Editing an antibody Fv against glia maturation factor

The target was glia maturation factor: MGFHHNISPEELKMELPERQPRFVVYSYKYVHDDGRVSYPLCFIFSSPVGCKPEQQMMYAGSKNRLVQTAELTKVFEIRTTDDLTEAWLQEKLSFFR

The starting Fv, with VH and VL each numbered sequentially, was: VH: EVQLQQSGAELVKAGASVKLSCPASGLSSIYDFSHWVKQRPEQGLEWIGRIYPKDGDTKFDPKFQGKATITADTSSNTAYLQLSSLTSEDTAVYYCARLGTNGNIYWGQGTTLTVSS VL: DIQMTQSSSSFSVSLGDRVTITCKATEDINDLLAWYQQKPGSAPRLLISGADRLRTGVPSRFSGSGSGKDYTLSITSLQTEDVATYYCQQFELTPYTFGGGTKLEIK

The predicted pose of the binder on its target:
């Protein structure tokens, strides 16, 4: 599990392994309709389709335990690192407001 | 106050193209997603696609690939839907909808398109 | 693509009824679901987002629930103004598909 801040979603994508699962905590600069800026913590589970099944099972189990223990309410999932874009993240965050 | 004022009704001959507009006010011209939705008479809602105005990223339902083009003009806070090679199957009401950063989805009043032979 | 199924296309209802409308996805949609109300001649109106978040200005007799693939819109004590067609829409994966709609009709 890695914590990231002060980087764009596109830069974060370049740091993720394409064939290994990762659970990422990301402080994203979110711009609201009224121009306010906030820095929500985004919880992203990357489970690319090319991962070994054993790794996916271990990370899925760890995800469930982490969500329960840390009382995380929403975790965003991606199935390919190519999906991690500003458009994707901005849309998902907007929908949960 | 959020307002989406879609362009007026269109009557267009089969084979032609049409460009529908959805100017908005009270919303971010950069961060609020613009969606387009089709509804044929007495039928359900069909999602066409959407655009992220900041970088122009678009997504479409495969059924509308080659039929629909979605663009946005951030200086006028306006989204556009262009439909090409019109047939009678394109006769419908077309809605624009804006997803705001506050989680609301605001709908225009709809534009009626009638395709004549 | 994720398909959304609303199992009933219409319900005959009476004023004051409790009405339950269901929506089923072919894949987990992680609560990324909206419910809309649409009256004839008008645009859809957002009632609920995030599966269970009632939007400002929507009467408290509306509620949403569910998770994974199965979601429900409930209306308690149905009023005349609630007679409409109701749609779900998923926002998990493009294309952001709608359910087929459920029309409420007065008996």
């Amino acid at each position: 599990m890695g914590f990231h801040h002060n980087i764009s979603p596109e830069e974060l994508k370049m740091e993720l392994p394409e064939r290994q699962p990762r659970f990422v905590v990301y402080s994203y600069k979110y711009v609201h309709d009224d121009g306010r800026v906030s820095y929500p913590l985004c919880f992203i589970f990357s489970s690319p389709v090319g991962c070994k099944p054993e790794q996916q099972m271990m990370y899925a189990g760890s995800k469930n335990r982490l969500v329960q223990t840390a009382e995380l309410t929403k975790v965003f999932e991606i199935r390919t690192t190519d999906d991690l874009t500003e458009a994707w993240l901005q849309e998902k965050l907007s929908f949960f407001r | 106050e959020v307002q989406l004022q879609q362009s007026g009704a269109e009557l267009v001959k089969a084979g032609a193209s049409v460009k529908l507009s959805c100017p908005a006010s009270g919303l971010s011209s950069i961060y609020d997603f613009s969606h387009w939705v089709k509804q044929r008479p007495e039928q359900g809602l069909e999602w066409i696609g959407r655009i992220y105005p900041k970088d122009g990223d678009t997504k479409f339902d495969p059924k509308f690939q080659g039929k629909a083009t979605i663009t946005a003009d951030t200086s006028s806070n306006t989204a556009y839907l262009q439909l090409s090679s019109l047939t009678s199957e394109d006769t419908a009401v077309y809605y624009c909808a804006r997803l705001g950063t506050n989680g609301n989805i605001y709908w225009g009043q709809g534009t009626t398109l009638t395709v004549s032979s | 693509d994720i398909q959304m199924t609303q199992s009933s296309s219409s319900f005959s209802v009476s004023l004051g009824d409790r009405v339950t409308i269901t929506c089923k996805a072919t894949e987990d949609i992680n609560d990324l679901l909206a419910w809309y109300q649409q009256k004839p001649g008008s645009a859809p109106r957002l009632l609920i987002s995030g599966a269970d978040r009632l939007r400002t200005g929507v009467p408290s007799r509306f509620s949403g629930s569910g998770s994974g693939k199965d979601y429900t819109l409930s209306i308690t004590s149905l009023q005349t103004e609630d007679v409409a067609t109701y749609y779900c829409q998923q926002f998990e994966l493009t294309p952001y598909t709608f359910g087929g709609g459920t029309k409420l009709e007065i008996k």

Every structure here was computed, and every statement about binding is a prediction from a modeled interface, not a measurement.

The first trial assessed VH Arg50→Asn, Gly100→Ala and Gly103→Thr with VL Phe91→Ser, and the binder was predicted to fall far short of the starting design. Arg50 had formed a salt bridge with target Glu91, Gly103 a backbone hydrogen bond with target Ser94, and Phe91 had rested against target Phe95. The variant could not be placed reliably, so no single edit could be blamed. The start remained the parent, the best design so far.

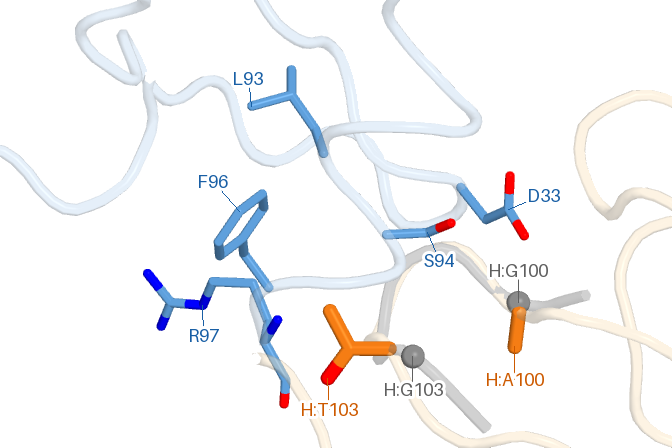
VH Gly103→Thr and Gly100→Ala near target Asp33, Ser94 and Arg97, with old side chains gray, new ones orange and target residues blue. These views use one predicted model apiece and draw its polar contacts as dashes; some don't hold up in repeat predictions, and the text doesn't count them.

With VH Thr101→Leu and Asn102→Ile and VL Ser49→Leu introduced, predicted affinity fell sharply. Thr101 had hydrogen-bonded to target Tyr30 and Asp33, and Ser49 had touched target Phe95. Again no dependable complex emerged. Replacing small polar side chains with bulkier, greasy ones may have cost both hydrogen bonding and fit.

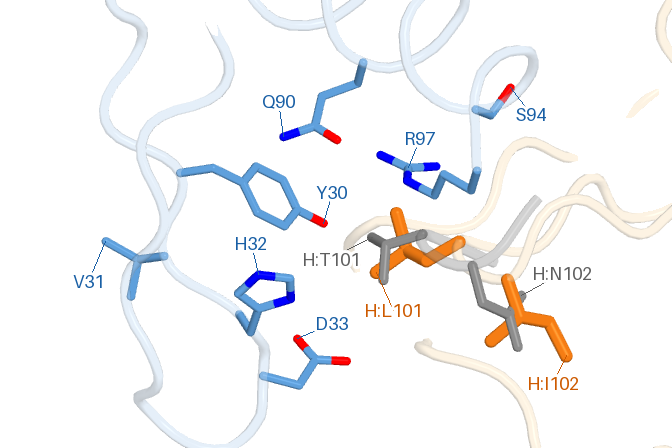
VH Thr101→Leu and Asn102→Ile beside target Tyr30, His32 and Asp33.

VH Phe33→Leu, Tyr52→Val and Thr101→Asn with VL Tyr96→Leu greatly weakened predicted binding. The three aromatic rings had covered the target helix from Glu86 to Glu91, with the tyrosines hydrogen-bonding to those glutamates. The binder's position became uncertain, plausibly because so much of that cover went at once.

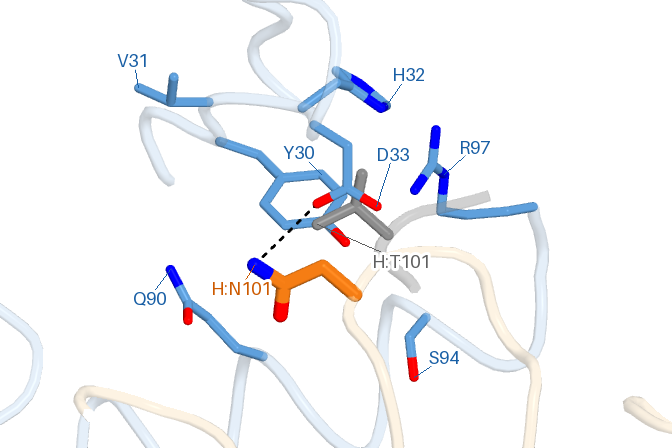
VH Thr101→Asn beside target Tyr30, His32 and Asp33.

The modeled interaction of the variant with VH Asp32→Pro and Phe33→Arg and VL Glu27→Asp and Gly50→Asp lost strength against the parent. Pro32 removed a negative charge near target Asp33, and Asp50 paired with target Arg97. But Arg33 gave up the ring's contacts with target Ala87 and Glu91, the binder shifted, and VH Thr101 lost hydrogen bonds. The new pairings apparently did not repay that disturbance.

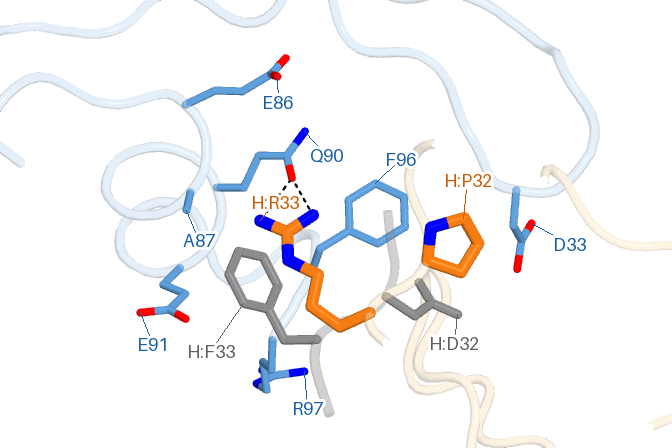
VH Phe33→Arg and Asp32→Pro with target Asp33, Gln90, Glu91 and Phe96.

Carrying VH Gly100→Ala alone, the binder was predicted to bind like the parent, and the edit was set aside. Either residue only grazed target Asp33 and Ser94. There seemed to be room for a methyl group, so this edit by itself probably did not explain the first trial.

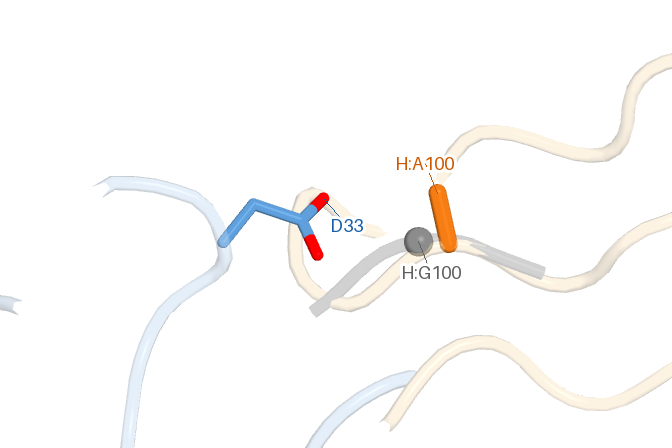
VH Gly100→Ala near target Asp33.

We next assessed VH Tyr52→Leu and Gly100→Gln with VL Phe91→Asp, and the binder was predicted to underperform the parent. Tyr52 had spanned target Glu86, Ala87 and Gln90, whereas leucine reached only Ala87. Gln100 added little. Asp91 kept a backbone hydrogen bond to target Lys92 but put a charge against target Phe95. Either the lost coverage or that charge could have been costly.

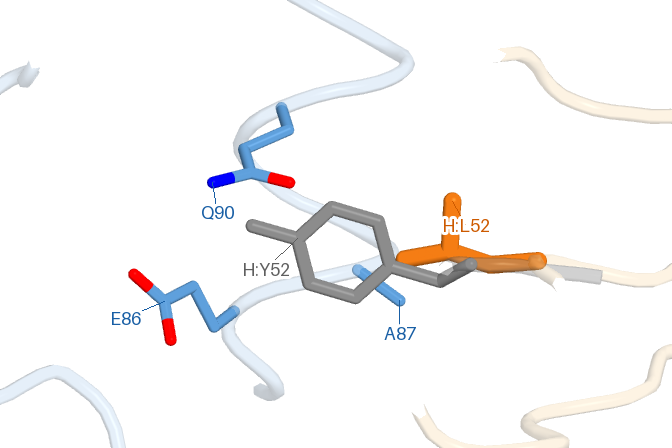
VH Tyr52→Leu opposite target Glu86, Ala87 and Gln90.

With VH Thr101→Glu introduced, predicted affinity held steady, and the parent stayed. Glutamate gained a hydrogen bond to target His32, but lost the one to target Tyr30 and brought its charge near target Asp33. Gains and losses may have canceled.

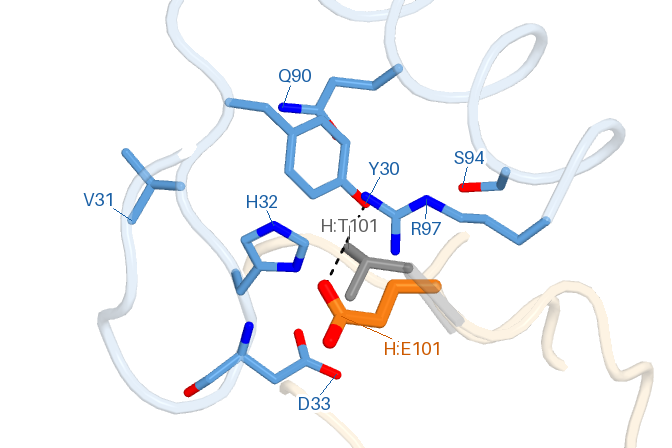
VH Thr101→Glu among target Tyr30, His32 and Asp33.

VH Leu99→Tyr with VL Ser49→Asp and Arg53→Ser left predicted binding about unchanged. Tyr99 leaned on target Phe95 instead of Glu91 and Ser94. Asp49 formed a salt bridge with target Arg97, while Ser53 lost the arginine's hydrogen bonds to the target's C-terminal backbone. This looked like an even trade, and none of it was kept.

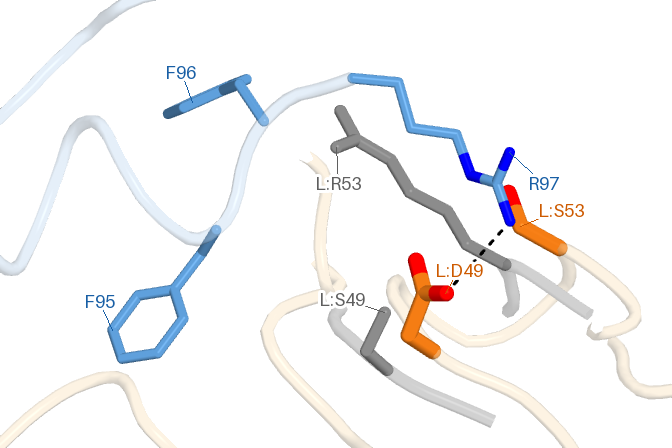
VL Arg53→Ser and Ser49→Asp beside target Phe95, Phe96 and Arg97.

The modeled interaction of the variant with VH Tyr31→Phe and Thr101→Glu and VL Leu32→Trp and Phe91→Ile gained strength, making it the new parent. Leu32, in the first VL binding loop, had touched target Lys92, Phe95 and Phe96. The larger tryptophan kept these and also reached target Lys74 and Phe76. Ile91 preserved the old ring's contacts, Phe31 let go of target Val31, and Glu101 hydrogen-bonded to target Tyr30 and His32. Since Glu101 alone had been neutral, tryptophan's broader coverage was an attractive explanation, though it was never tested separately.

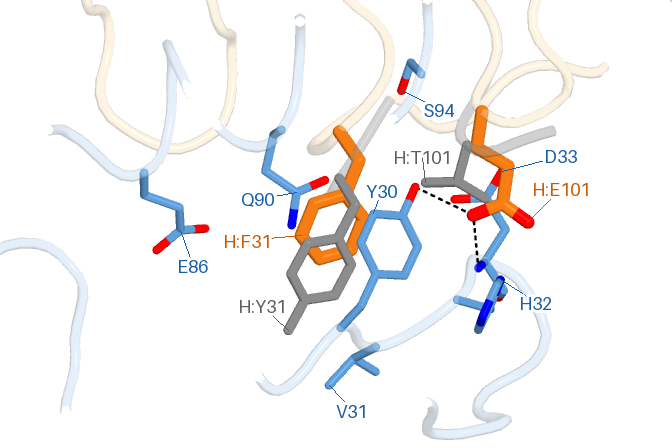
VH Thr101→Glu and Tyr31→Phe near target Tyr30, Val31, His32 and Asp33.

Carrying VH Leu99→Val and Ile105→Val and VL Asp31→Leu, the binder was predicted to bind worse than this parent. Val99 retained target Phe95 but no longer reached Ser94, and the other two positions lost their faint contacts. VH His35 also lost its hydrogen bond to target Glu91. Shorter side chains may have loosened the fit against the helix.

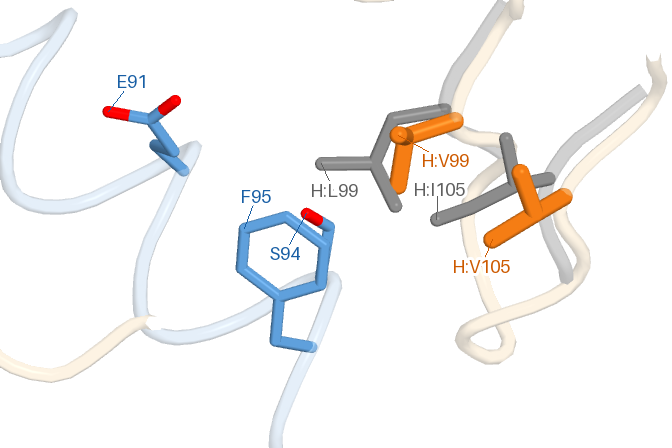
VH Leu99→Val and Ile105→Val facing target Glu91, Ser94 and Phe95.

We assessed VL Glu27→Trp, and the binder was predicted to perform like the parent, which was retained. A salt bridge to target Arg79 disappeared, and tryptophan found no lasting partner. That bridge, to a target loop, was perhaps too exposed to water to contribute much.

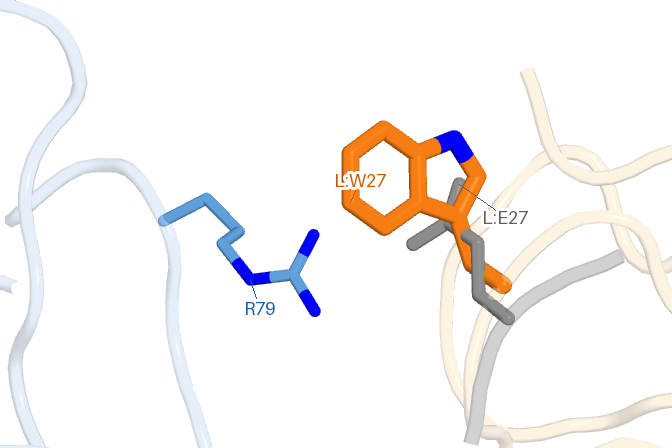
VL Glu27→Trp near target Arg79.

With VH Tyr52→Phe, Gly100→Ala and Glu101→Arg introduced, predicted affinity rose, and all three were carried forward. Phe52 gave up the hydrogen bond to target Glu86 but, unlike the earlier leucine, still covered Glu86, Ala87 and Gln90. Ala100 merely brushed target Ser94. Arg101 replaced repulsion from target Asp33 with a salt bridge and hydrogen-bonded to target Tyr30, Gln90 and the Val31 backbone.

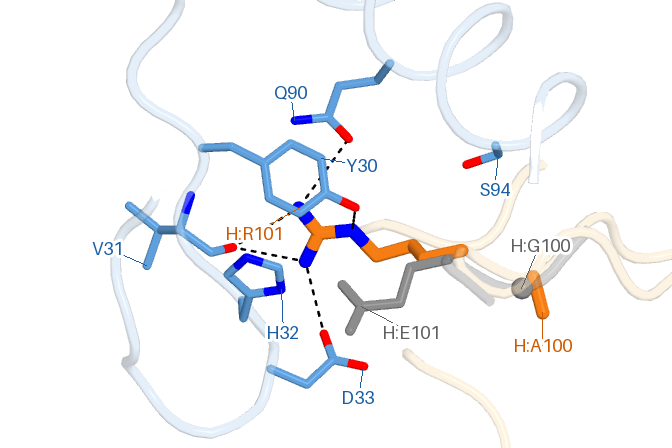
VH Glu101→Arg and Gly100→Ala near target Tyr30, Val31, Asp33 and Gln90.

The reversal VH Arg101→Glu left predicted binding essentially unchanged, so arginine stayed. Glutamate lost the salt bridge and again sat near the charge of target Asp33, but hydrogen-bonded to target Tyr30 and His32. Thus the appealing salt bridge probably did not account for the preceding gain on its own. Phe52 or Ala100 may have contributed, although their contacts did not show how.

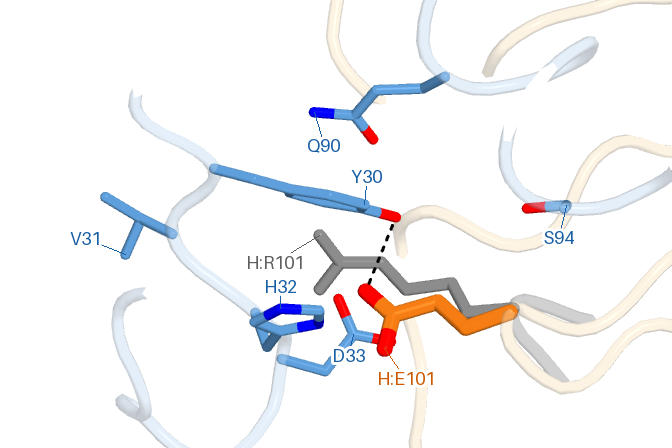
VH Arg101→Glu among target Tyr30, His32, Asp33 and Gln90.

The modeled interaction of the VL Glu92→Asn variant gained strength, and it became the parent. Glu92, in the third VL binding loop, had sat close to the like-charged Glu77 on a target strand. Neutral asparagine hydrogen-bonded to Glu77 instead and kept the backbone bond to target Lys92. Nearby, VL Asn30 and Asp31 gained hydrogen bonds to target Lys63 and Lys74. This single edit earned the credit, most likely by turning repulsion into attraction.

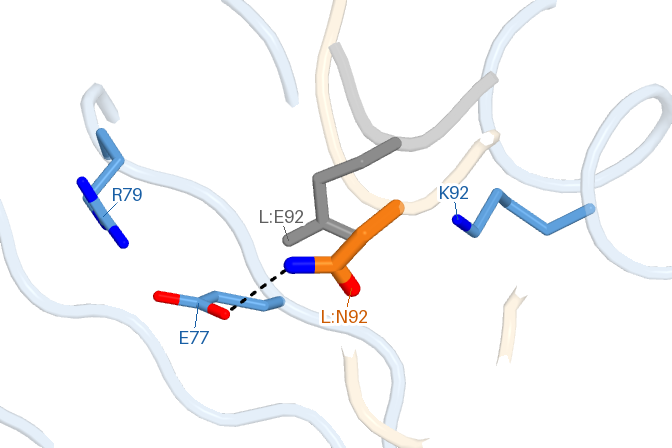
VL Glu92→Asn with target Glu77, Arg79 and Lys92.

Carrying VL Asp31→Ile, the binder was predicted to bind like the parent, and the edit was not adopted. The backbone hydrogen bond to target Lys74 vanished, as did the contact of VL Trp32 with that lysine, suggesting that neither mattered much.

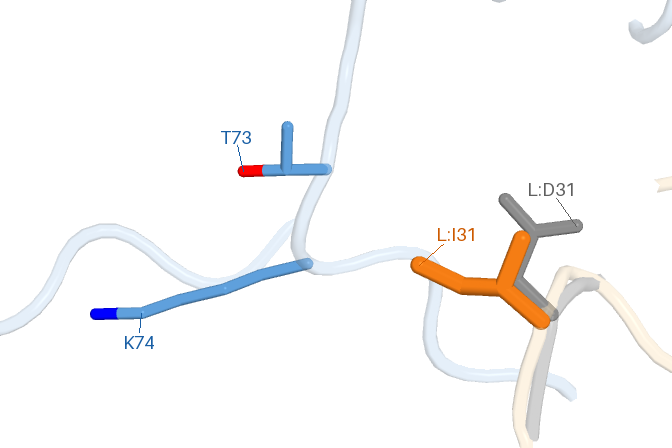
VL Asp31→Ile near target Thr73 and Lys74.

The best design overall, predicted to bind far better than the start, carried VH Tyr31→Phe, Tyr52→Phe, Gly100→Ala and Thr101→Arg with VL Leu32→Trp, Phe91→Ile and Glu92→Asn: VH: EVQLQQSGAELVKAGASVKLSCPASGLSSIFDFSHWVKQRPEQGLEWIGRIFPKDGDTKFDPKFQGKATITADTSSNTAYLQLSSLTSEDTAVYYCARLARNGNIYWGQGTTLTVSS VL: DIQMTQSSSSFSVSLGDRVTITCKATEDINDWLAWYQQKPGSAPRLLISGADRLRTGVPSRFSGSGSGKDYTLSITSLQTEDVATYYCQQINLTPYTFGGGTKLEIK

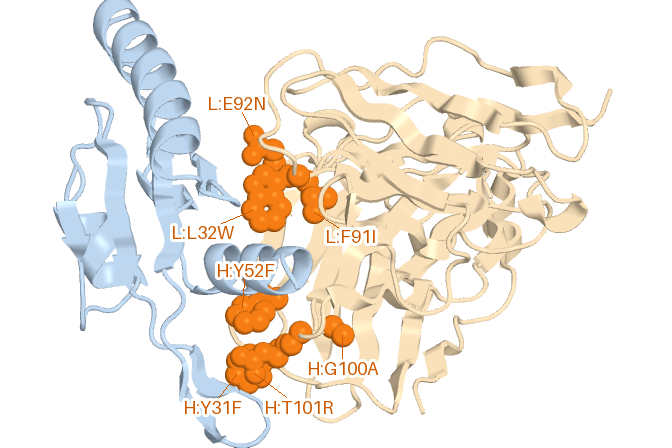
The final complex, with the target pale blue, the binder pale orange and side chains changed from the start as orange spheres.

So what did this target want? The predictions favored aromatic rings at VH 33 and 52 over the target helix from Glu86 to Glu91, with VH His35, VH Arg50 and VL Tyr96 retained as partners for Glu91. Around target Phe76, Phe95 and Phe96, they favored nonpolar bulk: tryptophan at VL 32, isoleucine at VL 91 and leucine at VH 99. Much of this evidence came from combined edits. The clearest single preference was for a neutral hydrogen-bonding side chain at VL 92, facing target Glu77.

VH 101 accepted polar side chains of either charge, while VL 27 and 31 tolerated losing their contacts. The predictions argued against an acid beside target Glu77, and against combinations that stripped aromatic cover from the helix, removed partners of target Glu91, or made VH 101 and 102 greasy.